# Refining a minibinder against an H2TH domain protein

The starting design is a 69-residue minibinder that lays its first two helices against a largely helical patch of its target, a DNA glycosylase/AP lyase H2TH DNA-binding domain-containing protein from Bacillota.

Target sequence, possibly a single domain of the protein: MLDKARSKIDPLSDKFDFEYFKSLYSEEEKKISIKEFLATKQRIPGLGNGVLQDILFIAKIHPRRKMGTLSKEEFFALYTCVKNTLKEMTDKGGRDTEKDLFGNNGGYCTKLSAKTINDPCKVCEGNIIKEAYMGGNIYYCPNCQKK

Starting binder sequence: SNKIYEKFNPKFKGDYRALAKAMVLLYDNQGKDEKSRPDALKKVVKIFKDNGVEITKEDIKAIKEYLRQ

Backbone model:
């Protein structure tokens, strides 16, 4: 009947609860990075490379961090950050790095992006790192985001 | 969905680790005998209070009910 390939739940839906989020994680995900977990296999519809940067900054988790090293608290915090950040981005009409059909930037002020790479970290005032990883750029604070 | 999570998530802004600690305590202690886990309620309430979150009598009742299930 239903299997692993069944429909994916929209993260803004009430059906995307913590039990559903846990169901996306199994033994085969232990050794993949958190970026790979969030941004591949359409596990979380609408969560692409530009969105995950701020999620991981707020959760204080490095994008190269392996999923199996997350504590229970870190995993729950990640779930909360996924839901809350996607809702805020949607409510504000998208990220300030995106344009709509009329050329208007979204109202969500990105914390980690090409727009902010030269700004000090908003938490520790250290330098933000930009590097290529998995076919796109990642941005992170090495002081705040635990590897 | 978890009613305790839905009520208190909006009250934690920016840093969700305190909320996560509280919710893990609730998950780890749900359905346990009150004798074996008498401190779970106290710990959750302390986390919320330490983070400036007001706890009503109705909230305490809801947390107790969750732990009982």
């Amino acid at each position: 009947m239903l299997d692993k390939a069944r429909s994916k739940i929209d993260p803004l839906s009430d059906k995307f609860d913590f039990e559903y989020f846990k169901s996306l994680y199994s033994e085969e995900e232990k050794k993949i990075s958190i970026k790979e977990f969030l941004a591949t296999k359409q596990r979380i519809p609408g969560l692409g490379n530009g969105v995950l940067q701020d999620i991981l900054f707020i959760a204080k988790i490095h994008p190269r961090r392996k999923m199996g090293t997350l504590s229970k608290e870190e995993f729950f915090a990640l779930y909360t950050c996924v839901k809350n950040t996607l809702k805020e981005m949607t409510d504000k009409g998208g990220r300030d790095t995106e344009k709509d059909l009329f050329g208007n930037n979204g109202g969500y002020c990105t914390k980690l992006s090409a727009k902010t790479i030269n700004d000090p970290c908003k938490v520790c005032e250290g330098n933000i790192i930009k590097e290529a990883y998995m076919g796109g750029n990642i941005y992170y604070c090495p002081n705040c985001q635990k590897k | 969905s978890n009613k305790i999570y839905e009520k208190f998530n909006p009250k934690f802004k920016g840093d969700y680790r305190a909320l996560a600690k509280a919710m893990v305590l609730l998950y780890d202690n749900q359905g346990k005998d009150e004798k074996s886990r008498p401190d779970a309620l106290k710990k959750v309430v302390k986390i919320f209070k330490d983070n400036g979150v007001e706890i009503t009598k109705e909230d305490i009742k809801a947390i107790k009910e969750y732990l009982r299930q």

All the structures here are predictions, and every verdict on binding is computed from them rather than measured.

On the binder's first helix, Tyr5 rests against target Phe76, Tyr79 and Thr80 and hydrogen-bonds to that threonine, while Asn9 hydrogen-bonds to target Asn84. In the following loop, Asp15 forms a salt bridge with target Lys60.

On the second helix, Tyr16 lies against target Ile58, Thr80 and Cys81 and hydrogen-bonds to Asn84, and binder Arg17 bonds to the backbone of target Ala59. Binder Ala20, Lys21, Met23 and Val24 between them cover target Lys72, Glu73, Phe76 and Ala77. Further along, binder Tyr27 meets target Phe18 and Phe76, and binder Asp28 pairs with target Lys72.

Each mutant is made from, and compared with, the best design so far, which we call the incumbent.

## 1. Aspartate 15 to asparagine

The aspartate 15 to asparagine variant is predicted to keep about the same affinity. The neutral amide gives up the salt bridge to target Lys60 and finds no lasting partner. That bridge seems to be worth little, as is common when water competes for the charges. The starting design remains the incumbent.

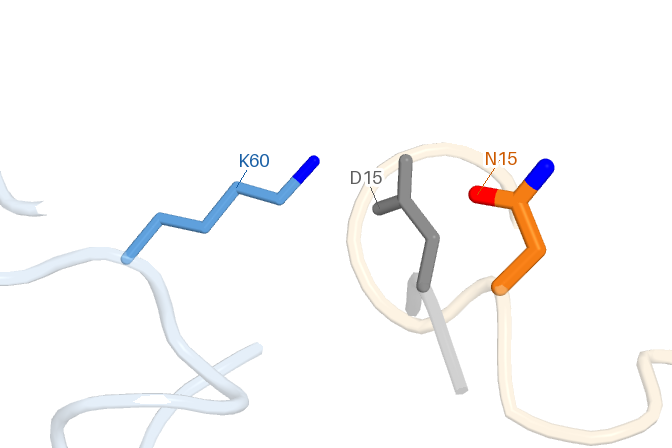
Aspartate 15 to asparagine beside target Lys60, with the old side chain in gray, the new one in orange and the target in blue. Throughout, dashed lines are the polar contacts of just the one model drawn; the discussion ignores those that don't recur across predictions.

## 2. Tyrosine 5 to tryptophan

Tyrosine 5 to tryptophan appears beneficial to predicted binding. The indole keeps the contacts with target Phe76, Tyr79 and Thr80, including the hydrogen bond to Thr80, and extends to Lys83. Binder Tyr27 also picks up target Glu19. Tryptophan probably helps by covering more of the target helix while still offering a hydrogen-bond donor. This mutant becomes the incumbent.

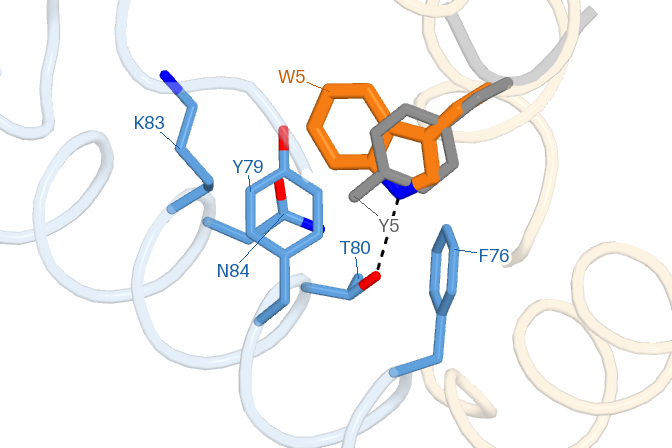
Tyrosine 5 to tryptophan among target Phe76, Tyr79, Thr80, Lys83 and Asn84.

## 3. Methionine 23 to valine

Changing methionine 23 to valine sharply decreases the computed affinity. Valine still touches target Phe76, but its neighbours rearrange. Binder Val24 and Tyr27 gain contact with that ring, and Asn2 with target Asp17, while binder Lys21 loses target Glu73 and Tyr27 loses target Glu19. A short, branched side chain may replace flexible methionine poorly in this helix. Met23 stays.

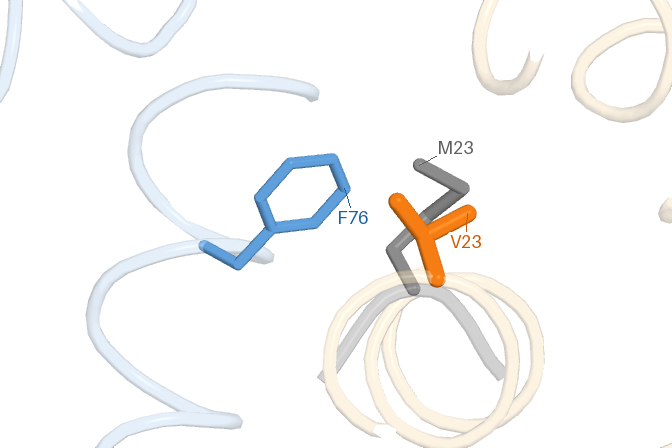
Methionine 23 to valine against target Phe76.

## 4. Tyrosine 27 to alanine

Mutating tyrosine 27 to alanine lowers the modelled affinity. In the incumbent, this tyrosine leans on target Glu19 and hydrogen-bonds to both Glu19 and Lys22. Alanine makes no persistent contact, presumably because a methyl group cannot span the gap from this end of the second helix. The incumbent stands.

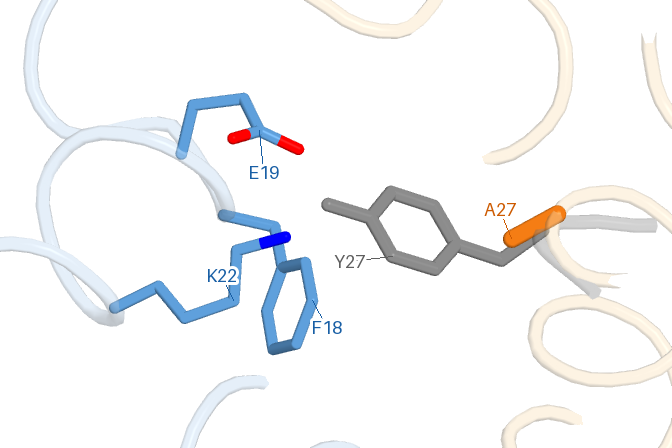
Tyrosine 27 to alanine opposite target Phe18, Glu19 and Lys22.

## 5. Tryptophan 5 to glutamine and arginine 17 to isoleucine

If tryptophan 5 goes to glutamine and arginine 17 to isoleucine, binding is expected to weaken greatly. In the incumbent, Trp5 spans target Phe76, Tyr79, Thr80 and Lys83, and Arg17 lies against target Lys60. The mutant cannot be placed reliably, so there are no new contacts to read. Losing the indole is a plausible cause, but the two effects cannot be separated. Neither mutation is kept.

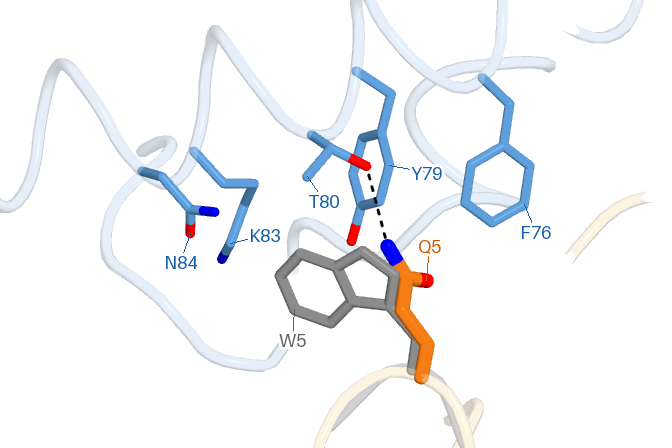
Tryptophan 5 to glutamine, with target Phe76, Tyr79, Thr80 and Lys83.

## 6. Serine 1 to histidine

The serine 1 to histidine variant loses predicted affinity. Serine makes a backbone hydrogen bond to Asp17 in a target loop, whereas histidine only grazes target Asp14 and Asp17. The larger side chain may unsettle the binder's N-terminus, at a cost that a new contact between binder Val24 and target Phe76 does not repay. Ser1 stays.

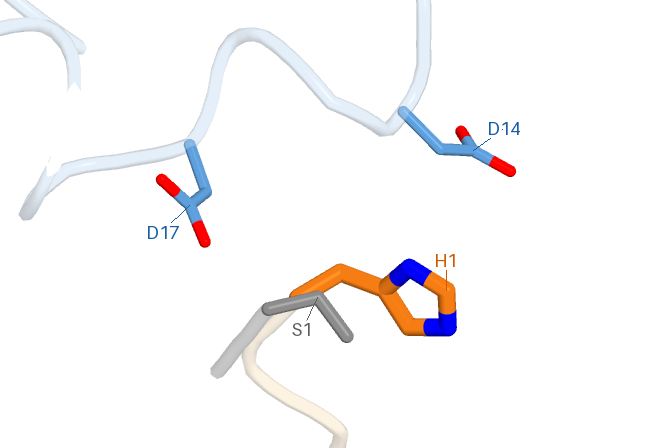
Serine 1 to histidine near target Asp14 and Asp17.

## 7. Tryptophan 5 to glutamate

Tryptophan 5 to glutamate appears highly detrimental to modelled binding. Glutamate still meets target Phe76 and Tyr79 and hydrogen-bonds to the latter, but it lets go of Thr80 and Lys83. Binder Ser1 and Tyr16 lose their hydrogen bonds to target Asp17 and Asn84, and Tyr27 stops leaning on target Glu19. A carboxylate is probably costly to strip of water beside these rings. Trp5 is retained.

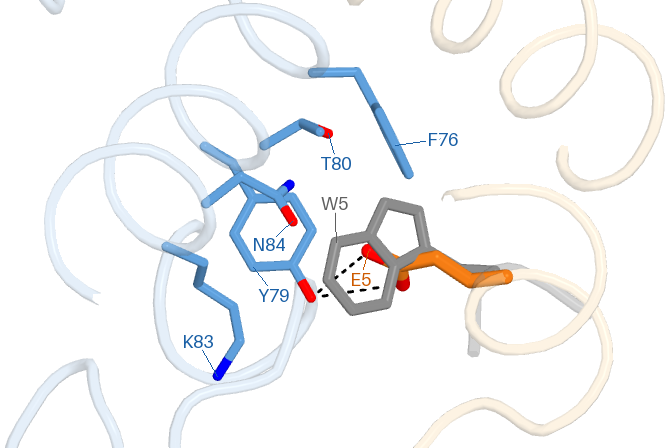
Tryptophan 5 to glutamate beside target Phe76, Tyr79, Thr80 and Lys83.

## 8. Tryptophan 5 to tyrosine and tyrosine 16 to phenylalanine

Changing tryptophan 5 to tyrosine and tyrosine 16 to phenylalanine greatly decreases the predicted affinity. Tyr5 keeps the hydrogen bond to target Thr80 but no longer reaches Lys83. Phe16 preserves the packing against target Ile58, Thr80, Cys81 and Asn84, though not the hydrogen bond to Asn84. Binder Tyr27 trades target Glu19 and Lys22 for Phe76. Undoing the gain at position 5 likely explains part of the drop, and the share due to Phe16 is uncertain. Both are discarded.

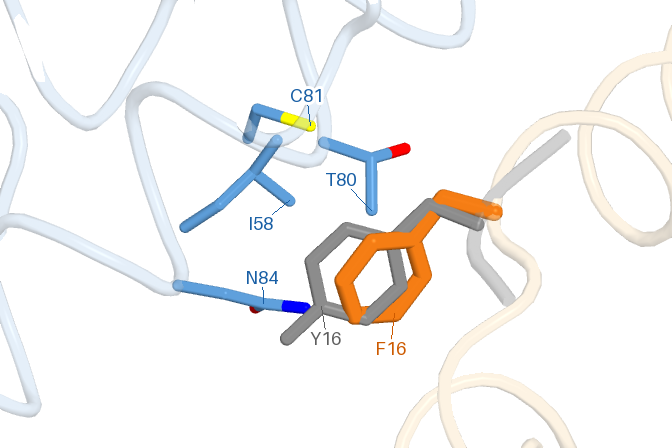
Tyrosine 16 to phenylalanine among target Ile58, Thr80, Cys81 and Asn84.

## 9. Alanine 20 to glycine and lysine 21 to tyrosine

Mutating alanine 20 to glycine and lysine 21 to tyrosine lowers the computed affinity steeply. Alanine's methyl nestles among target Glu73, Phe76 and Ala77, which glycine hardly reaches, while Tyr21 meets Glu73 as the lysine does. Binder Asp15 regains its bridge to target Lys60, and Tyr27 loses its packing against target Glu19. Glycine could leave a void and loosen the helix, although the tyrosine may also contribute. The incumbent stands.

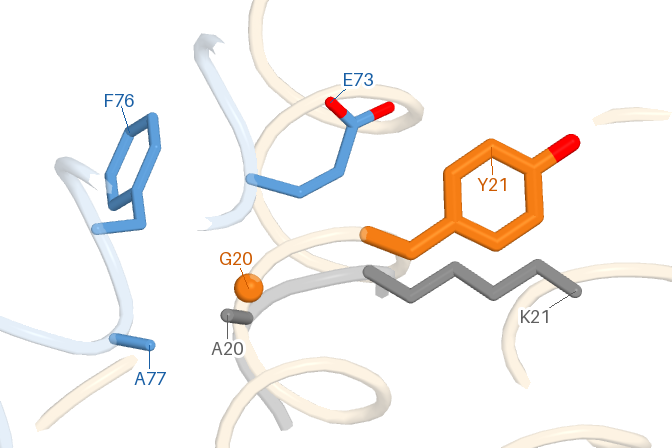
Alanine 20 to glycine and lysine 21 to tyrosine, facing target Glu73, Phe76 and Ala77.

## 10. Alanine 20 to arginine

If alanine 20 is changed to arginine, binding is predicted to weaken severely. Alanine's close fit against target Glu73, Phe76 and Ala77 gives way to a complex with no dependable arrangement. Arginine could in principle pair with Glu73, but the helices probably lie too close here to admit it. Ala20 stays.

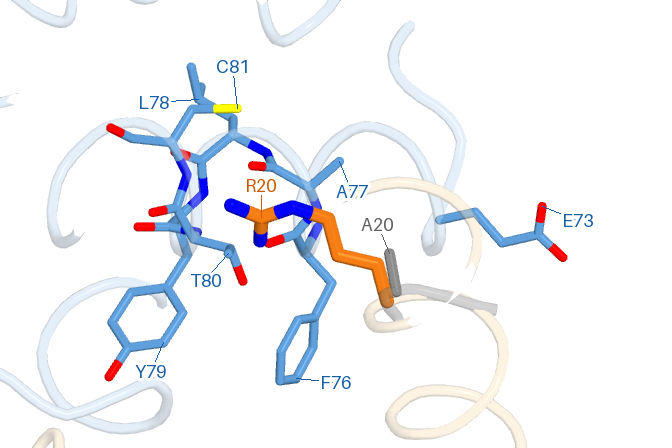
Alanine 20 to arginine, overlaid on the incumbent's pose, with target Glu73 and Phe76 through Cys81.

## 11. Arginine 17 to methionine

The arginine 17 to methionine variant gains predicted affinity. Arginine lies against target Lys60, whereas methionine settles on target Glu73 and Glu74, and binder Lys21 loses its contact with Glu73. The gain may come from removing a positive charge beside a lysine and laying a flexible, nonpolar chain along the glutamates' methylene groups. The incumbent now carries Trp5 and Met17.

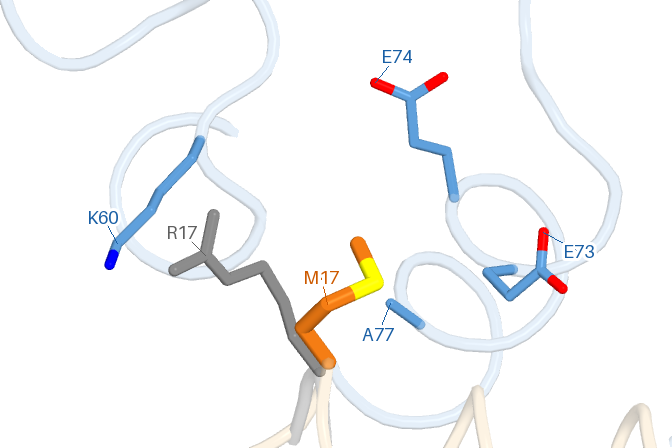
Arginine 17 to methionine, with target Lys60, Glu73, Glu74 and Ala77.

## 12. Tryptophan 5 to valine

Tryptophan 5 to valine appears strongly detrimental to computed binding. Valine reaches only target Phe76, giving up Tyr79, Thr80, Lys83 and the hydrogen bond. Hydrophobicity alone seems insufficient without the indole's breadth and donor group. The incumbent is unchanged.

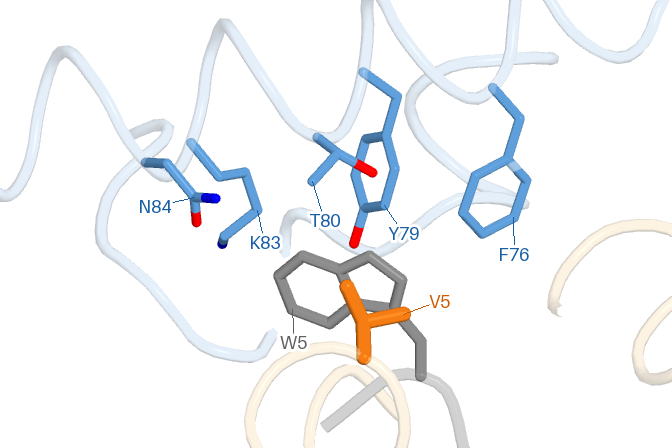
Tryptophan 5 to valine opposite target Phe76, Tyr79, Thr80 and Lys83.

## 13. Alanine 20 to histidine and tyrosine 27 to tryptophan

Changing alanine 20 to histidine and tyrosine 27 to tryptophan sharply decreases the modelled affinity. In the incumbent, Ala20 sits against the target helix and Tyr27 hydrogen-bonds to target Lys22. The mutant's placement is too uncertain to assign contacts. Crowding at position 20 would fit the arginine result, but the tryptophan's effect is unknown. Neither is carried forward.

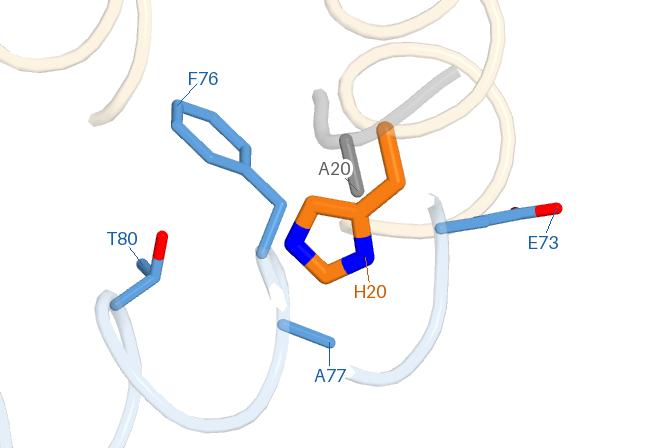
Alanine 20 to histidine, with target Glu73, Phe76, Ala77 and Thr80.

## 14. Alanine 20 to tyrosine

Mutating alanine 20 to tyrosine greatly lowers the expected affinity. No convincing binding mode emerges. An aromatic partner might seem to suit target Phe76, but the space it bounds with Glu73 and Ala77 apparently holds a methyl group and little more. Ala20 stays.

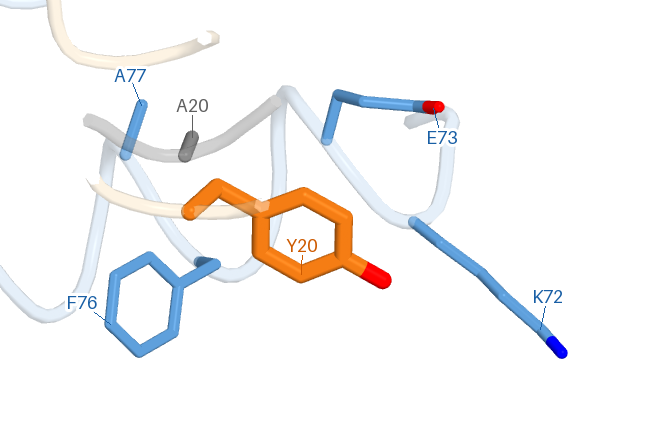
Alanine 20 to tyrosine, with target Lys72, Glu73, Phe76 and Ala77.

## 15. Asparagine 2 to tryptophan

If asparagine 2 is changed to tryptophan, binding is predicted to weaken. Near the binder's N-terminus, asparagine touches target Asp17, while tryptophan reaches the aromatic cluster of target Phe18, Phe76 and Tyr79. That looks like a good exchange, so the contacts do not explain the loss. Asn2 is retained.

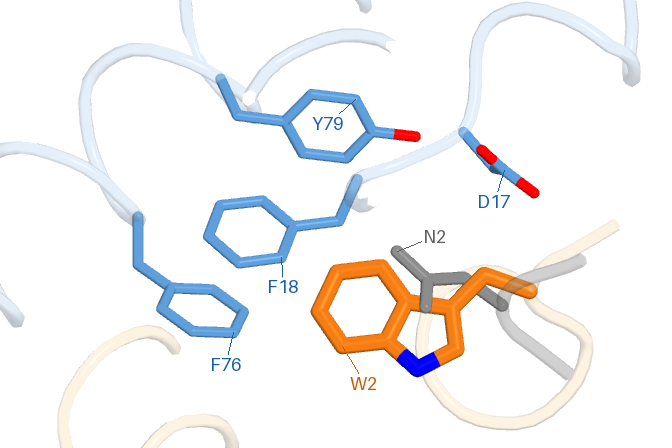
Asparagine 2 to tryptophan near target Asp17, Phe18, Phe76 and Tyr79.

## 16. Alanine 20 to valine

The alanine 20 to valine variant loses much of its computed affinity. With just two more carbons at the position facing target Glu73, Phe76 and Ala77, the binder no longer takes up a well-defined place. This suggests a very tight size limit, perhaps compounded by valine's poorer fit in helices. The incumbent stands.

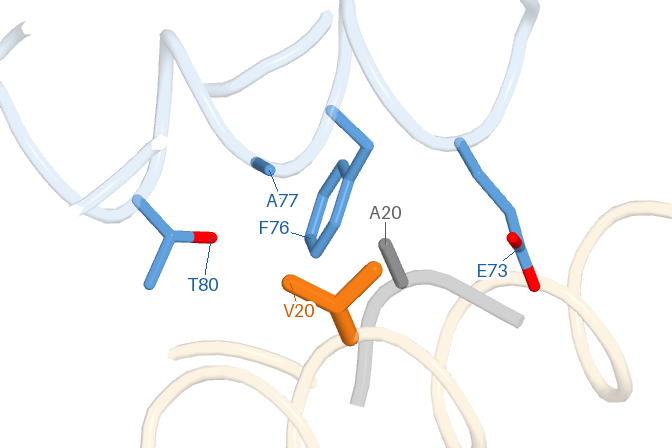
Alanine 20 to valine, with target Glu73, Phe76, Ala77 and Thr80.

## 17. Tyrosine 16 to proline and tyrosine 27 to isoleucine

Together, tyrosine 16 to proline and tyrosine 27 to isoleucine appear beneficial to predicted binding. Pro16 still sits against target Ile58, Thr80 and Cys81, though it gives up Asn84 entirely. Ile27 exchanges a hydrogen bond to target Lys22 for nonpolar contact with Phe18 and Phe76, and binder Lys21 returns to target Glu73.

Proline is often comfortable at the start of a helix, as it is placed here, and isoleucine is a natural partner for two phenyl rings. Either or both could account for the gain. They join Trp5 and Met17 in the new incumbent.

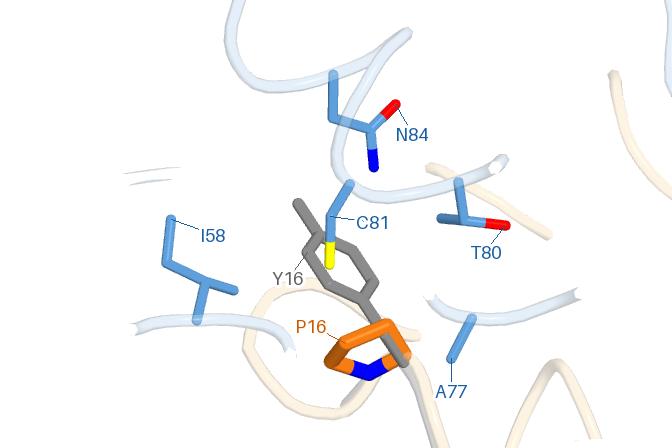
Tyrosine 16 to proline among target Ile58, Ala77, Thr80, Cys81 and Asn84.

## 18. Tryptophan 5 to isoleucine and isoleucine 27 to threonine

Changing tryptophan 5 to isoleucine and isoleucine 27 to threonine steeply decreases the predicted affinity. Ile5 touches target Phe18 and Phe76 but abandons Tyr79, Thr80 and Lys83, and the smaller, more polar Thr27 holds no stable contact. Binder Ser1 also loses target Asp17, and Pro16 loses target Thr80. Thinner packing at both mutated sites may contribute, and neither mutation is kept.

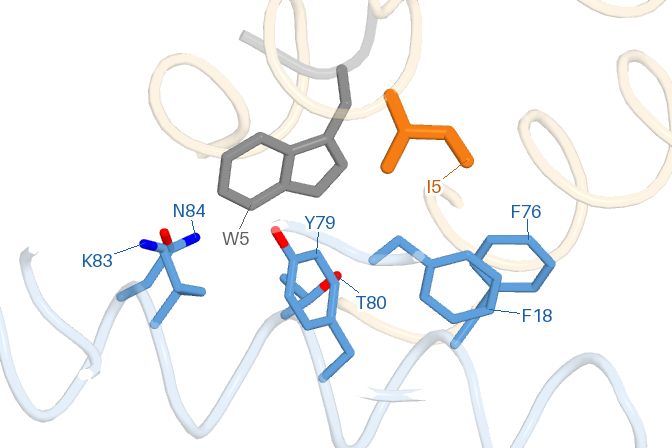
Tryptophan 5 to isoleucine beside target Phe18, Phe76, Tyr79, Thr80 and Lys83.

## 19. Tryptophan 5 to tyrosine and methionine 17 to arginine

Returning tryptophan 5 to tyrosine and methionine 17 to arginine lowers the modelled affinity. Tyr5 keeps target Phe76, Tyr79 and the hydrogen bond to Thr80, but loses the packing against Thr80 and Lys83. Arg17 leaves target Glu73 and Glu74 to bond to the backbone of Ala59. Each reverses an earlier single gain, so both plausibly contribute. The incumbent stands.

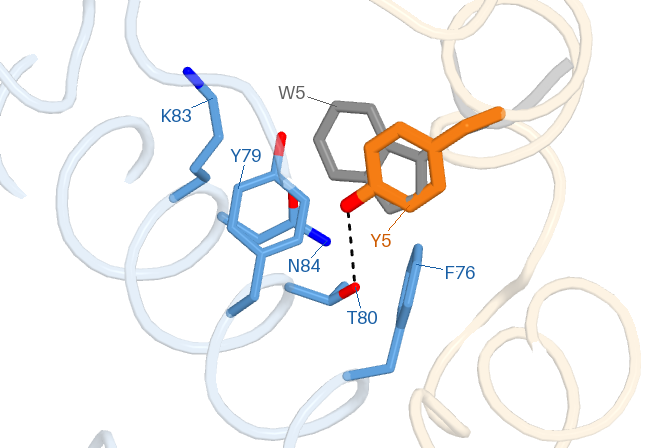
Tryptophan 5 to tyrosine against target Phe76, Tyr79, Thr80 and Lys83.

## What this target wants from a binder

The best design is mutant 17, which is predicted to bind far better than the start, with a confidently modelled interface. It carries tyrosine 5 to tryptophan, tyrosine 16 to proline, arginine 17 to methionine and tyrosine 27 to isoleucine.

Its sequence: SNKIWEKFNPKFKGDPMALAKAMVLLIDNQGKDEKSRPDALKKVVKIFKDNGVEITKEDIKAIKEYLRQ

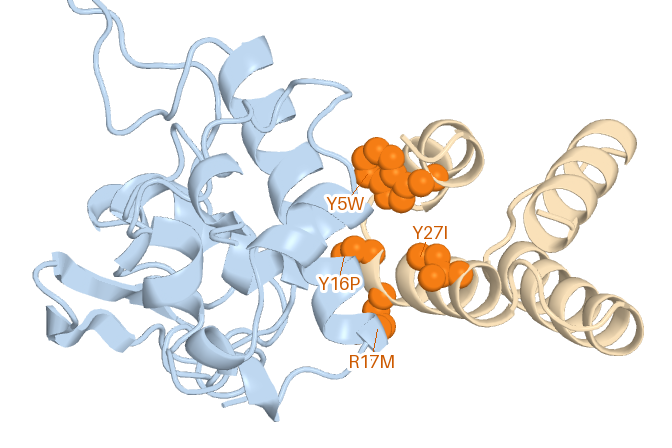
The whole final complex, with the target in pale blue, the binder in pale orange and the side chains that differ from the start as orange spheres.

The predictions favor close, largely nonpolar packing along the target helix from Lys72 to Asn84, centred on Phe76. The clearest preferences are at binder positions 5 and 20. Position 5 does best with tryptophan, which stretches from target Phe76 to Lys83 and hydrogen-bonds to Thr80. Position 20 does best with alanine, which fits among target Glu73, Phe76 and Ala77.

Around these, the models prefer methionine at 17, over target Glu73 and Glu74, and methionine at 23, on target Phe76. They also favor, as a pair, proline at 16 against target Ile58, Thr80 and Cys81 and isoleucine at 27 against target Phe18 and Phe76. Binder Ser1, Asn9 and Asp28 supply polar links to target Asp17, Asn84 and Lys72, although the last two links are untested, and the salt bridge from binder Asp15 appears dispensable.

The predictions argue against smaller or charged residues at position 5, anything larger than alanine at 20, valine at 23, trimming 27 to alanine, and bulky rings at the first two positions, even where a ring finds new surface to touch.